# Antibody variants against a Lar family restriction alleviation protein

The target is the Lar family restriction alleviation protein from *Massiliimalia timonensis*.

Target sequence, possibly one domain of the protein (residues carry no prefix): MKTNKLFSCPFCGGQAELKQVNVYGRCGYRVTCTKCHCSTNLIATGINILNNEEITTEVAQNRAVSLWQKRTKQSIIQKRC

Starting antibody Fv (heavy chain H: and light chain L:, each numbered sequentially): VH: QVQLVQSGAEVKKPGSSVKVSCKASGGTFSNSLVSWVRQAPGQGLEWMGWILTINGITNYAQKFQGRVIITADESSNTAYMELNSLKSEDTAVYYCAKIEVFKQGDQYFAVPDTRPIWGQGTMVTVSS VL: DIVLTQTPLSLPVSLGDQASISCRSSQSLLSSSRADYFHWYLQKPGQSPKLLIYKVSNRESGVPDRFSGSGSGTDFTLKISRVEAEDLGVYFCSQIGGGRRQTFGAGTKLELK

Co-folded model of the target and the binder:
């Protein structure tokens, strides 16, 4: 699922965006509400040491979007207000 | 600067065991992949296995499966390699080496630009 | 496991010569993330291996610019433009592959004729 169709924030109705962040110098992705700042977990890119799986930019972006679109407590970290 | 300092040389009889220590000085083994590698006289380098210190998971080379035990003790900042049922072919210099790692969720990654740091080596001689 | 095949195993040189050492991987290392773990080491007599080139082509701090690494996929090369006495020793390639198992080439002994 592409970033152009992100659902509104399940907590405040605000606009969501897919954001790139740095994690120990590597690219990672999460979806964040621009109004209340709730977000998905960060999905880092790289090679997972345990299983040798490569997490590409596309996989990380798609996984972050998928977590956001599910709109569950497990997929979205609510900040305290 | 982090240094890895290994225990001293050992002379062992066939059938016995050896336990080599590797202590981090000027840093820690927190968030590390610690590997053990050996080199028989006049031979190349042979990977034995590693431990991921964040969670204690180990991975052993097939050749050593069942004979090697790799552990880490965060409180003493020391990793260990124990090799059992020693044979004369196990005579070698044993090295520890580490890279930095990080955890993200249930996944583990090498820190970008991490470079291996090696211990000075431990000579283990197996003879009658 | 990934097998690294170094050639030659012995490389006799005169000081000032150019030297070239090959390492061939049994499996492709085309992904940039996988190439992050391909390194070259120099081991002088009585010493532990010292990192020389990391991530295929990057010189470690203090390594002279007469050393260069290159390659991709299955074929990797270490070159020395002008061999000096301090360059003598055994060169190893290494990589970390499936299941994060580390493997090494057999080594290339750079020695005087």
């Amino acid at each position: 699922m592409k970033t152009n169709k992100l659902f509104s924030c399940p907590f405040c109705g605000g606009q969501a965006e897919l954001k790139q962040v740095n994690v120990y110098g590597r690219c990672g992705y999460r979806v964040t509400c621009t109004k209340c700042h709730c977000s998905t977990n960060l999905i880092a890119t790289g090679i997972n040491i345990l299983n040798n799986e490569e997490i590409t930019t596309e996989v990380a972006q798609n996984r972050a979007v998928s977590l956001w679109q599910k709109r569950t407590k497990q997929s979205i970290i609510q900040k305290r207000c | 600067q982090v240094q890895l300092v290994q225990s001293g040389a050992e002379v062992k009889k066939p059938g016995s065991s050896v336990k080599v220590s590797c202590k981090a000085s000027g840093g820690t083994f927190s968030n590390s992949l610690v590997s053990w590698v050996r080199q028989a006289p006049g031979q190349g380098l042979e990977w034995m296995g590693w431990i991921l210190t964040i969670n204690g998971i180990t991975n052993y080379a097939q050749k050593f499966q069942g004979r090697v035990i790799i552990t880490a003790d965060e409180s003493s900042n020391t990793a260990y390699m124990e090799l059992n049922s020693l044979k004369s072919e196990d005579t070698a210099v044993y090295y520890c080496a580490k890279i930095e790692v990080f955890k993200q969720g249930d996944q583990y990654f090498a820190v970008p630009d991490t470079r291996p740091i090696w211990g000075q080596g431990t000579m283990v001689t197996v003879s009658s | 496991d990934i097998v690294l095949t170094q050639t030659p195993l012995s490389l006799p040189v005169s000081l000032g010569d150019q030297a070239s050492i090959s390492c061939r991987s049994s499996q492709s290392l085309l992904s940039s993330s996988r190439a992050d773990y391909f390194h070259w080491y120099l081991q002088k007599p009585g010493q532990s291996p010292k990192l020389l080139i990391y991530k295929v082509s990057n010189r470690e701090s203090g390594v002279p610019d007469r050393f260069s690494g290159s390659g991709s996929g299955t074929d990797f090369t270490l070159k020395i433009s002008r061999v000096e006495a301090e360059d003598l020793g055994v060169y190893f390639c290494s990589q970390i592959g499936g299941g994060r198992r580390q493997t090494f080439g057999a080594g290339t002994k750079l020695e005087l004729k």

All structures here are computed, so every effect on binding is a prediction rather than a measurement.

## CDR-H3 along target residues 44 to 50

The first variant changes H:phenylalanine 109 to glutamate, and the predicted call is a large loss of binding. H:Phe109 lies against the target's Ala44, Gly46, Ile47 and Asn48, whereas the glutamate cannot be placed with confidence. A charged group is probably a poor substitute for a ring on this uncharged surface. The starting antibody remains the working design.

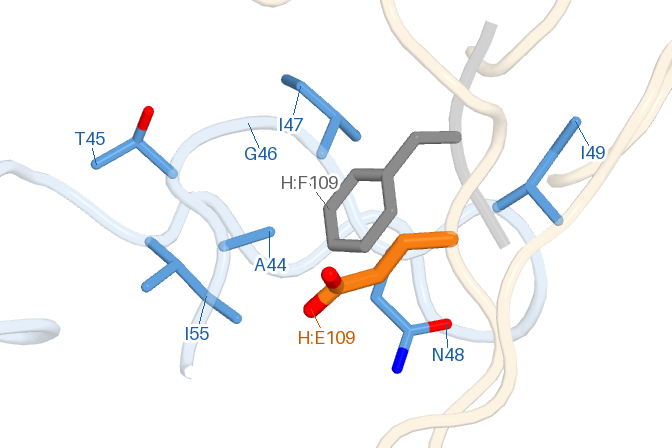
H:phenylalanine 109 (gray) to glutamate (orange), with target residues in blue, including Ala44, Gly46, Ile47 and Asn48. Dashes in these pictures mark polar contacts in a single prediction; the description keeps to bonds found in a majority of the models.

Benchmarked against the working design, H:tyrosine 108 to valine ranks higher for predicted binding. Both residues touch Leu50 and use their backbone to hydrogen-bond with Asn48 and Ile49, so these contacts need no ring. The branched valine may favor an extended backbone, but the contacts do not explain the gain. The change is carried forward.

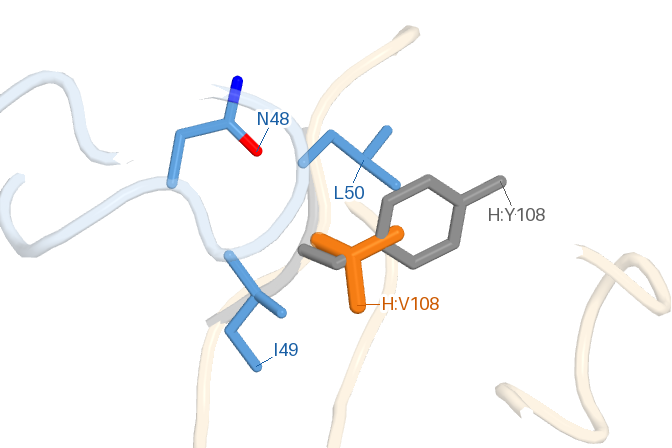
H:tyrosine 108 to valine, beside target Asn48, Ile49 and Leu50.

For H:phenylalanine 109 to tryptophan, the direction of predicted binding is downward. Phenylalanine covers Ala44 through Asn48 and reaches Ile55, while tryptophan rests on Arg26 and Ala44. L:Arg34 also loses its hydrogen bonds to Asn52. The larger ring seems not to fit the same surface, and phenylalanine stays.

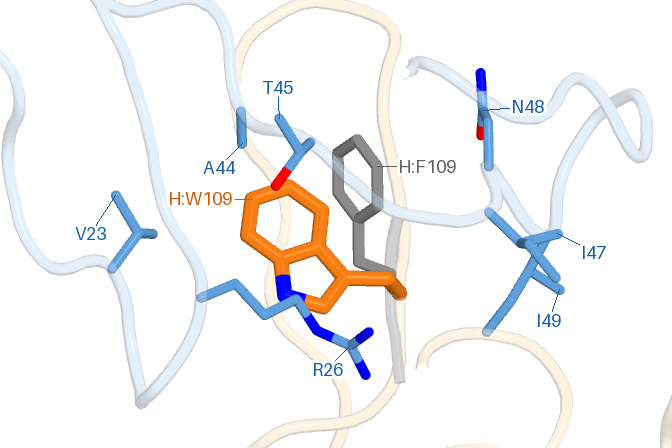
H:phenylalanine 109 to tryptophan, with target Arg26, Ala44, Ile47 and Asn48.

## CDR-L1, CDR-H2 and neighboring loops

The L:serine 33 to leucine variant shows improved binding in the model. Serine hydrogen-bonds to Arg26 and touches Gly46 and Ile47. Leucine gives up that bond but lies against the same residues and extends to Thr56. Broader nonpolar contact plausibly outweighs the lost bond, and leucine joins the working design.

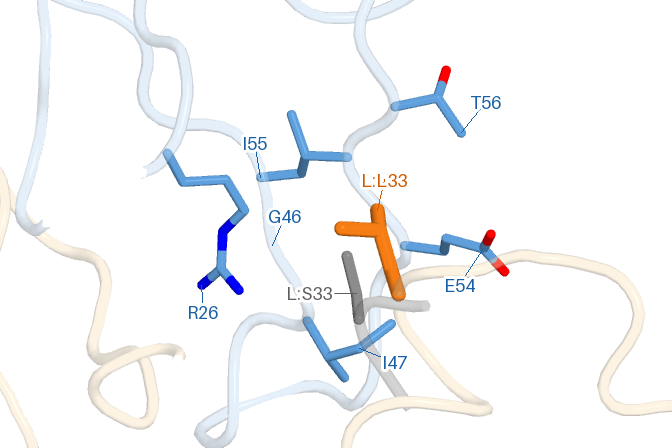
L:serine 33 to leucine, near target Arg26, Gly46, Ile47 and Thr56.

When H:leucine 52 to phenylalanine, H:aspartate 106 to tryptophan and L:tyrosine 37 to aspartate are introduced together, predicted binding is greatly weakened. H:Phe52 meets Leu50 instead of Ile49, H:Trp106 only grazes the target as the aspartate did, and L:Asp37 loses the tyrosine's contact with Ile47. The salt bridge from L:Asp36 to Arg26 also disappears. Poorer cover of Ile47 may contribute, but no change is isolated and none is kept.

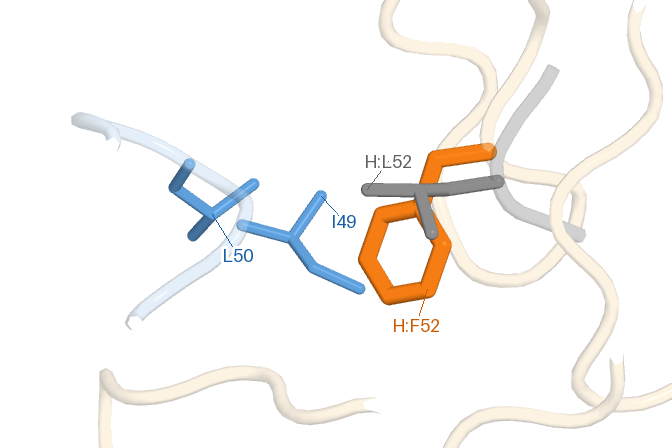
H:leucine 52 to phenylalanine, beside target Ile49 and Leu50.

The next variant combines H:leucine 52 to glycine, H:phenylalanine 102 to valine and L:arginine 100 to lysine; the prediction is much weaker binding. Glycine has no side chain to reach Ile49, and valine keeps Tyr24 but loses Val23. Lysine stays against Asn51 and Asn52 without the arginine's hydrogen bond to the Leu50 backbone. Each smaller residue sheds contact, so the cost may be shared. The set is discarded.

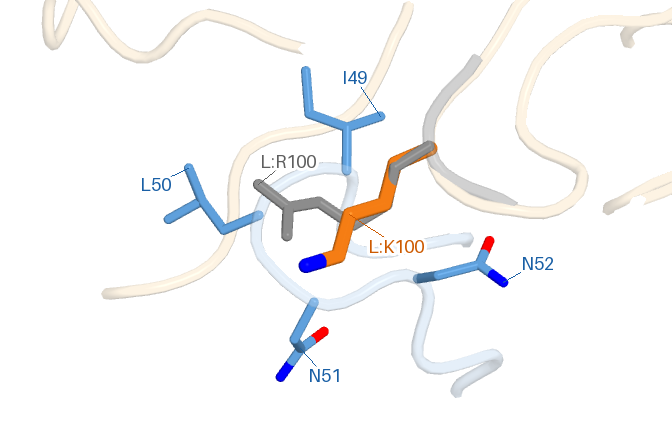
L:arginine 100 to lysine, with target Ile49 through Asn52.

## CDR-H3 near target Tyr24 and Ala44

Compared with the working design, H:valine 111 to asparagine ranks lower for predicted binding. Valine sits against Tyr24, which asparagine only brushes, and neighboring H:Pro112 loses Tyr24 too. A polar amide is probably a poorer partner for this aromatic residue, so valine is retained.

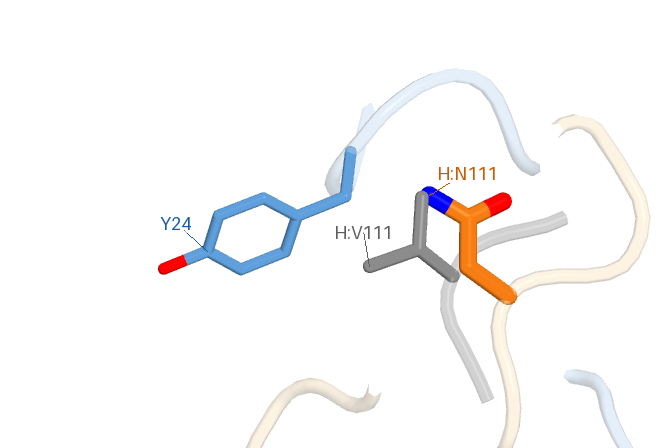
H:valine 111 to asparagine, beside target Tyr24.

With H:glutamine 104 to aspartate, predicted binding moves sharply downward. Glutamine spans Leu42 and Ala44, whereas the shorter aspartate reaches only Ala44, hydrogen-bonding to its backbone. That bond may not repay the lost reach and the cost of drawing a charge out of water. Glutamine stays.

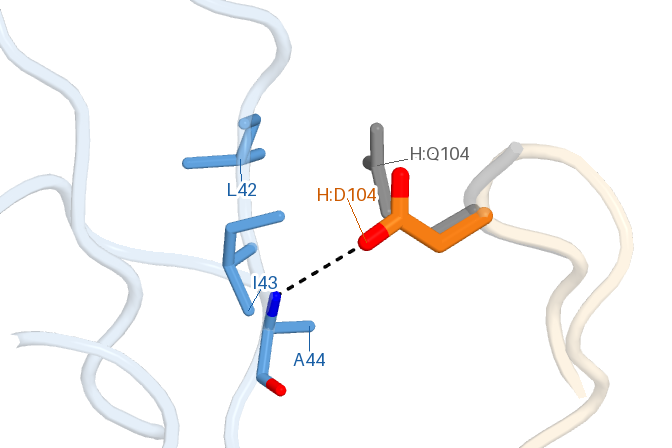
H:glutamine 104 to aspartate, with target Leu42, Ile43 and Ala44.

## The surface shared by CDR-H3 and CDR-L1

The variant with H:valine 108 to tyrosine, L:serine 31 to glycine and L:arginine 34 to leucine shows greatly reduced predicted binding. H:Tyr108 keeps the backbone bond to Ile49 but not the one to Asn48. L:Gly31 lacks the serine's hydrogen bond to Glu54. L:Leu34 still touches Ile47 but forfeits the Glu54 salt bridge and the bonds to Asn52. Loss of this polar network is a likely contributor, though the changes are not separated. None is adopted.

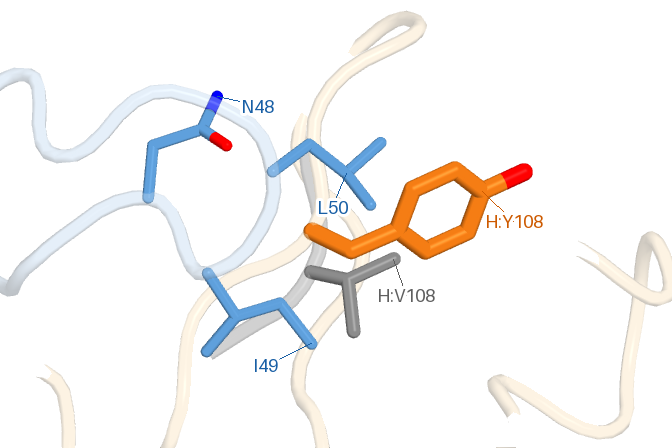
H:valine 108 to tyrosine, beside target Asn48, Ile49 and Leu50.

When H:phenylalanine 102 to asparagine is introduced, modelled binding is weakened. The ring lies on Val23 and Tyr24, while the amide only skims Tyr24 and Arg26. H:Val111 and H:Pro112 also lose Tyr24, and the L:Asp36 salt bridge to Arg26 breaks. This suggests that the phenylalanine, which is retained, helps organize its surroundings.

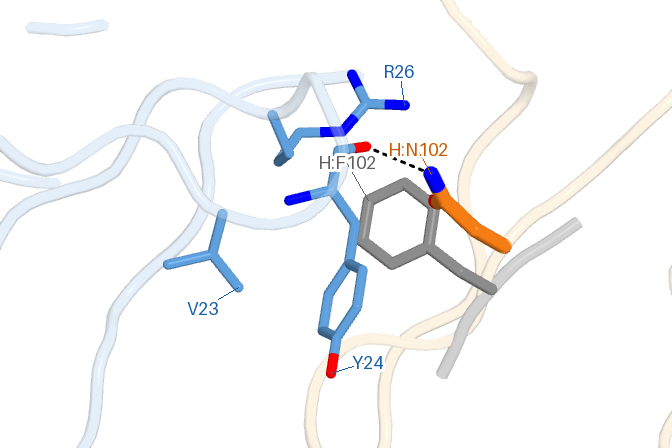
H:phenylalanine 102 to asparagine, near target Val23, Tyr24 and Arg26.

For L:leucine 33 to alanine, the predicted call is reduced binding. Alanine preserves contact with Gly46 and Ile47 but falls short of Arg26 and Thr56. Since leucine outranks both serine and alanine, reach appears to matter here, and leucine stays.

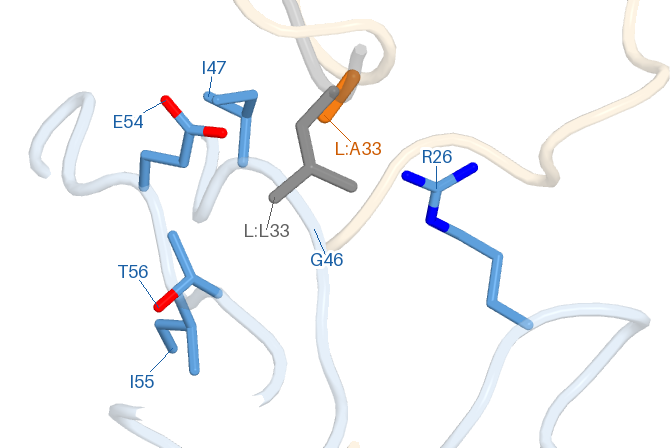
L:leucine 33 to alanine, with target Arg26, Gly46, Ile47 and Thr56.

Set against the working design, the combination of H:glutamine 107 to leucine, H:valine 108 to tyrosine and L:arginine 34 to leucine ranks lower for predicted binding. H:Leu107 keeps Asn48 and adds Ile55, and H:Tyr108 keeps its backbone bonds and adds packing against Ile49. L:Leu34 again loses the polar links to Asn52 and Glu54, while H:Leu33 and H:Leu52 leave Ile49. The added nonpolar contact apparently fails to compensate, and the set is dropped.

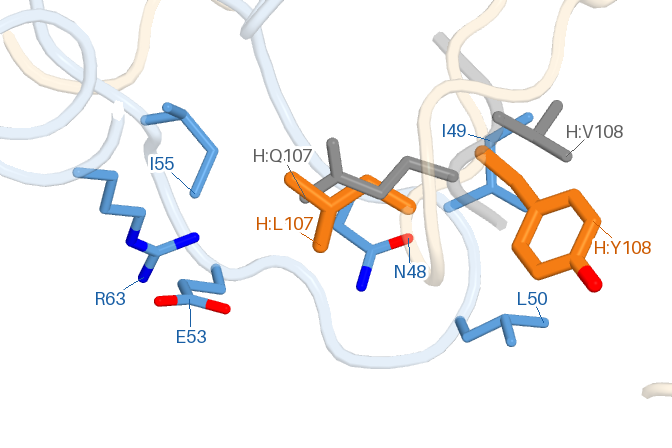
H:valine 108 to tyrosine and H:glutamine 107 to leucine, near target Asn48, Ile49, Leu50 and Ile55.

For H:isoleucine 57 to leucine, H:phenylalanine 109 to threonine and L:glycine 97 to serine together, computed binding goes down. The residues at H:57 and L:97 make only marginal contact before and after. H:Thr109 replaces the ring's broad packing with glancing contact. That loss fits the other replacements of H:Phe109, although this variant does not isolate it. The working design is unchanged.

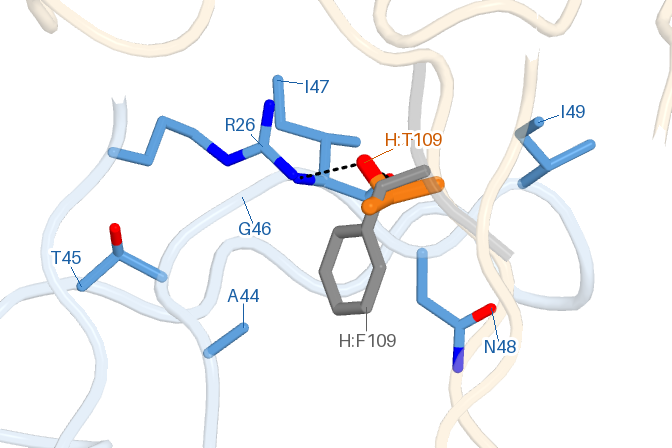
H:phenylalanine 109 to threonine, with target Arg26 and Ala44 through Ile49.

## Loops facing target Tyr24, Arg26 and Ile47

The variant with H:proline 112 to alanine, L:aspartate 36 to glutamate and L:arginine 100 to tyrosine shows improved predicted binding. Proline rests on Tyr24 and Arg26. Alanine, which has the backbone NH that proline lacks, makes a backbone-to-backbone hydrogen bond with Tyr24 and touches Gly25. L:Glu36 preserves the Arg26 salt bridge. L:Tyr100 trades the arginine's contacts with Leu50 through Asn52 for packing against Ile47 and Ile49 and a hydrogen bond to the Ile47 backbone. Any of these changes could contribute, and all are carried forward.

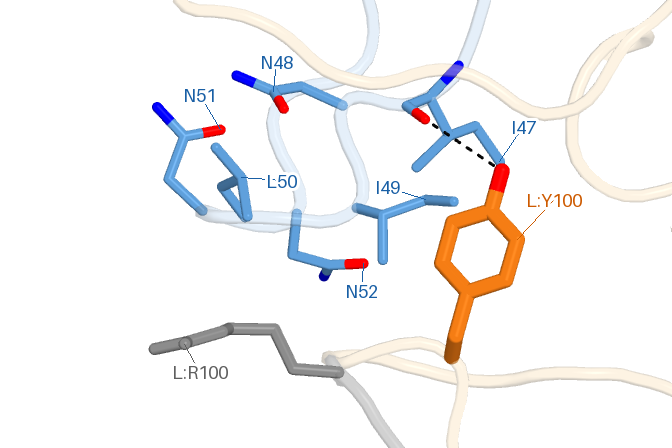
L:arginine 100 to tyrosine, beside target Ile47 through Asn52.

When H:valine 111 to asparagine is introduced into this updated working design, predicted binding is weakened. Valine lies against Tyr24 and bonds through its backbone to Arg26. Asparagine instead bonds to the Tyr24 backbone and touches Gly25, while H:Phe102 loses Val23 and Tyr24. The new hydrogen bonding seems to come at the expense of packing, so valine stays.

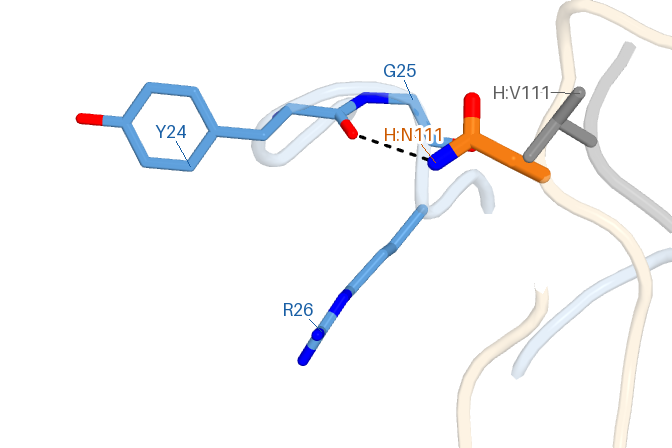
H:valine 111 to asparagine, with target Tyr24, Gly25 and Arg26.

Changing H:valine 111 to aspartate is predicted to reduce binding greatly. Aspartate loses both the Tyr24 packing and the backbone bond to Arg26, and merely brushes Gly25. No salt bridge forms despite the nearby arginine. The site appears to disfavor a polar side chain, and a negative one more so. The change is not kept.

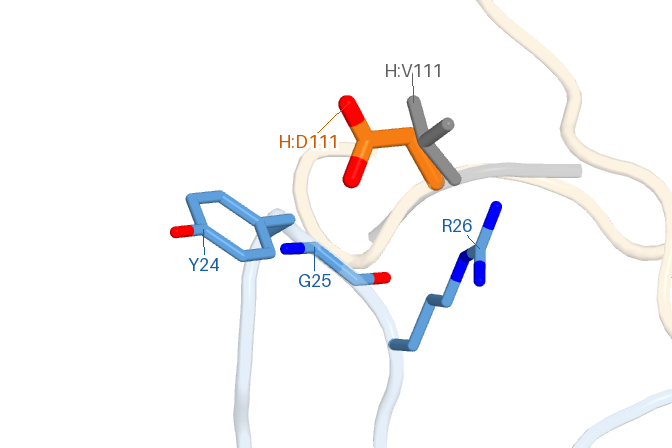
H:valine 111 to aspartate, with target Tyr24, Gly25 and Arg26.

## CDR-H1

Benchmarked against the working design, H:phenylalanine 29 to leucine ranks about equally for predicted binding. Neither residue makes lasting contact with the target, which probably explains the lack of effect. Phenylalanine is retained.

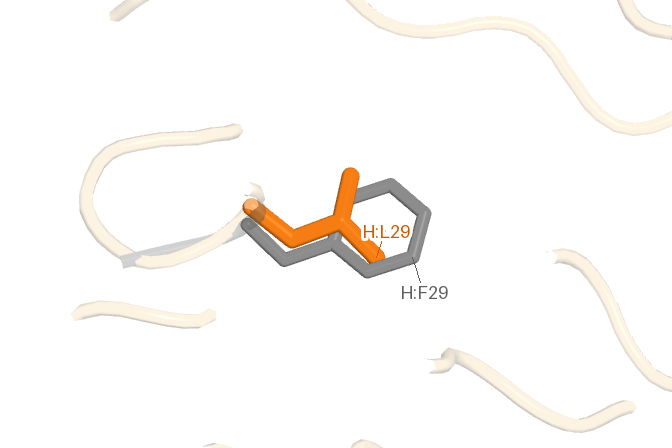
H:phenylalanine 29 to leucine, with no target residue close enough to be drawn.

## The whole interface

The best design carries H:tyrosine 108 to valine, H:proline 112 to alanine, L:serine 33 to leucine, L:aspartate 36 to glutamate and L:arginine 100 to tyrosine. It ranks far above the starting antibody for predicted binding, and its interface is modelled with moderate confidence.

Final sequence: VH: QVQLVQSGAEVKKPGSSVKVSCKASGGTFSNSLVSWVRQAPGQGLEWMGWILTINGITNYAQKFQGRVIITADESSNTAYMELNSLKSEDTAVYYCAKIEVFKQGDQVFAVADTRPIWGQGTMVTVSS VL: DIVLTQTPLSLPVSLGDQASISCRSSQSLLSSLRAEYFHWYLQKPGQSPKLLIYKVSNRESGVPDRFSGSGSGTDFTLKISRVEAEDLGVYFCSQIGGGYRQTFGAGTKLELK

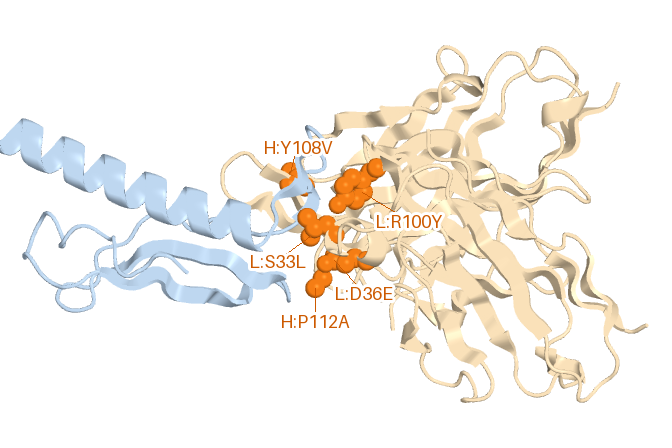
The final complex, with the target pale blue, the antibody pale orange and side chains that differ from the start as orange spheres.

The predictions favor a binder that covers the target's exposed nonpolar residues and hydrogen-bonds to the adjacent backbone. CDR-H3 carries much of this. Phenylalanine is preferred at H:109 over the Ala44 to Asn48 stretch, and at H:102 against Val23 and Tyr24. Valine suits H:111 beside Tyr24, and the long, neutral glutamine at H:104 reaches Leu42. Valine at H:108 and alanine at H:112 are compact residues that bond through their backbones. H:Trp50 and H:Leu52 help cover Ile49.

On the light chain, the predictions favor leucine's reach at L:33, surrounded by matched polar partners: serine at L:31 for Glu54, arginine at L:34 for Asn52 and Glu54, and an acid at L:36 for Arg26. Tyrosine at L:100 covers Ile47 and Ile49. Apart from L:33, these preferences rest on combined changes, as does alanine at H:112.

The predictions argue against acids at H:104, H:109 or H:111, asparagine at H:102 or H:111, a larger ring at H:109, and a short side chain at L:33. In these models, a new hydrogen bond at H:104 or H:111 does not make up for lost packing.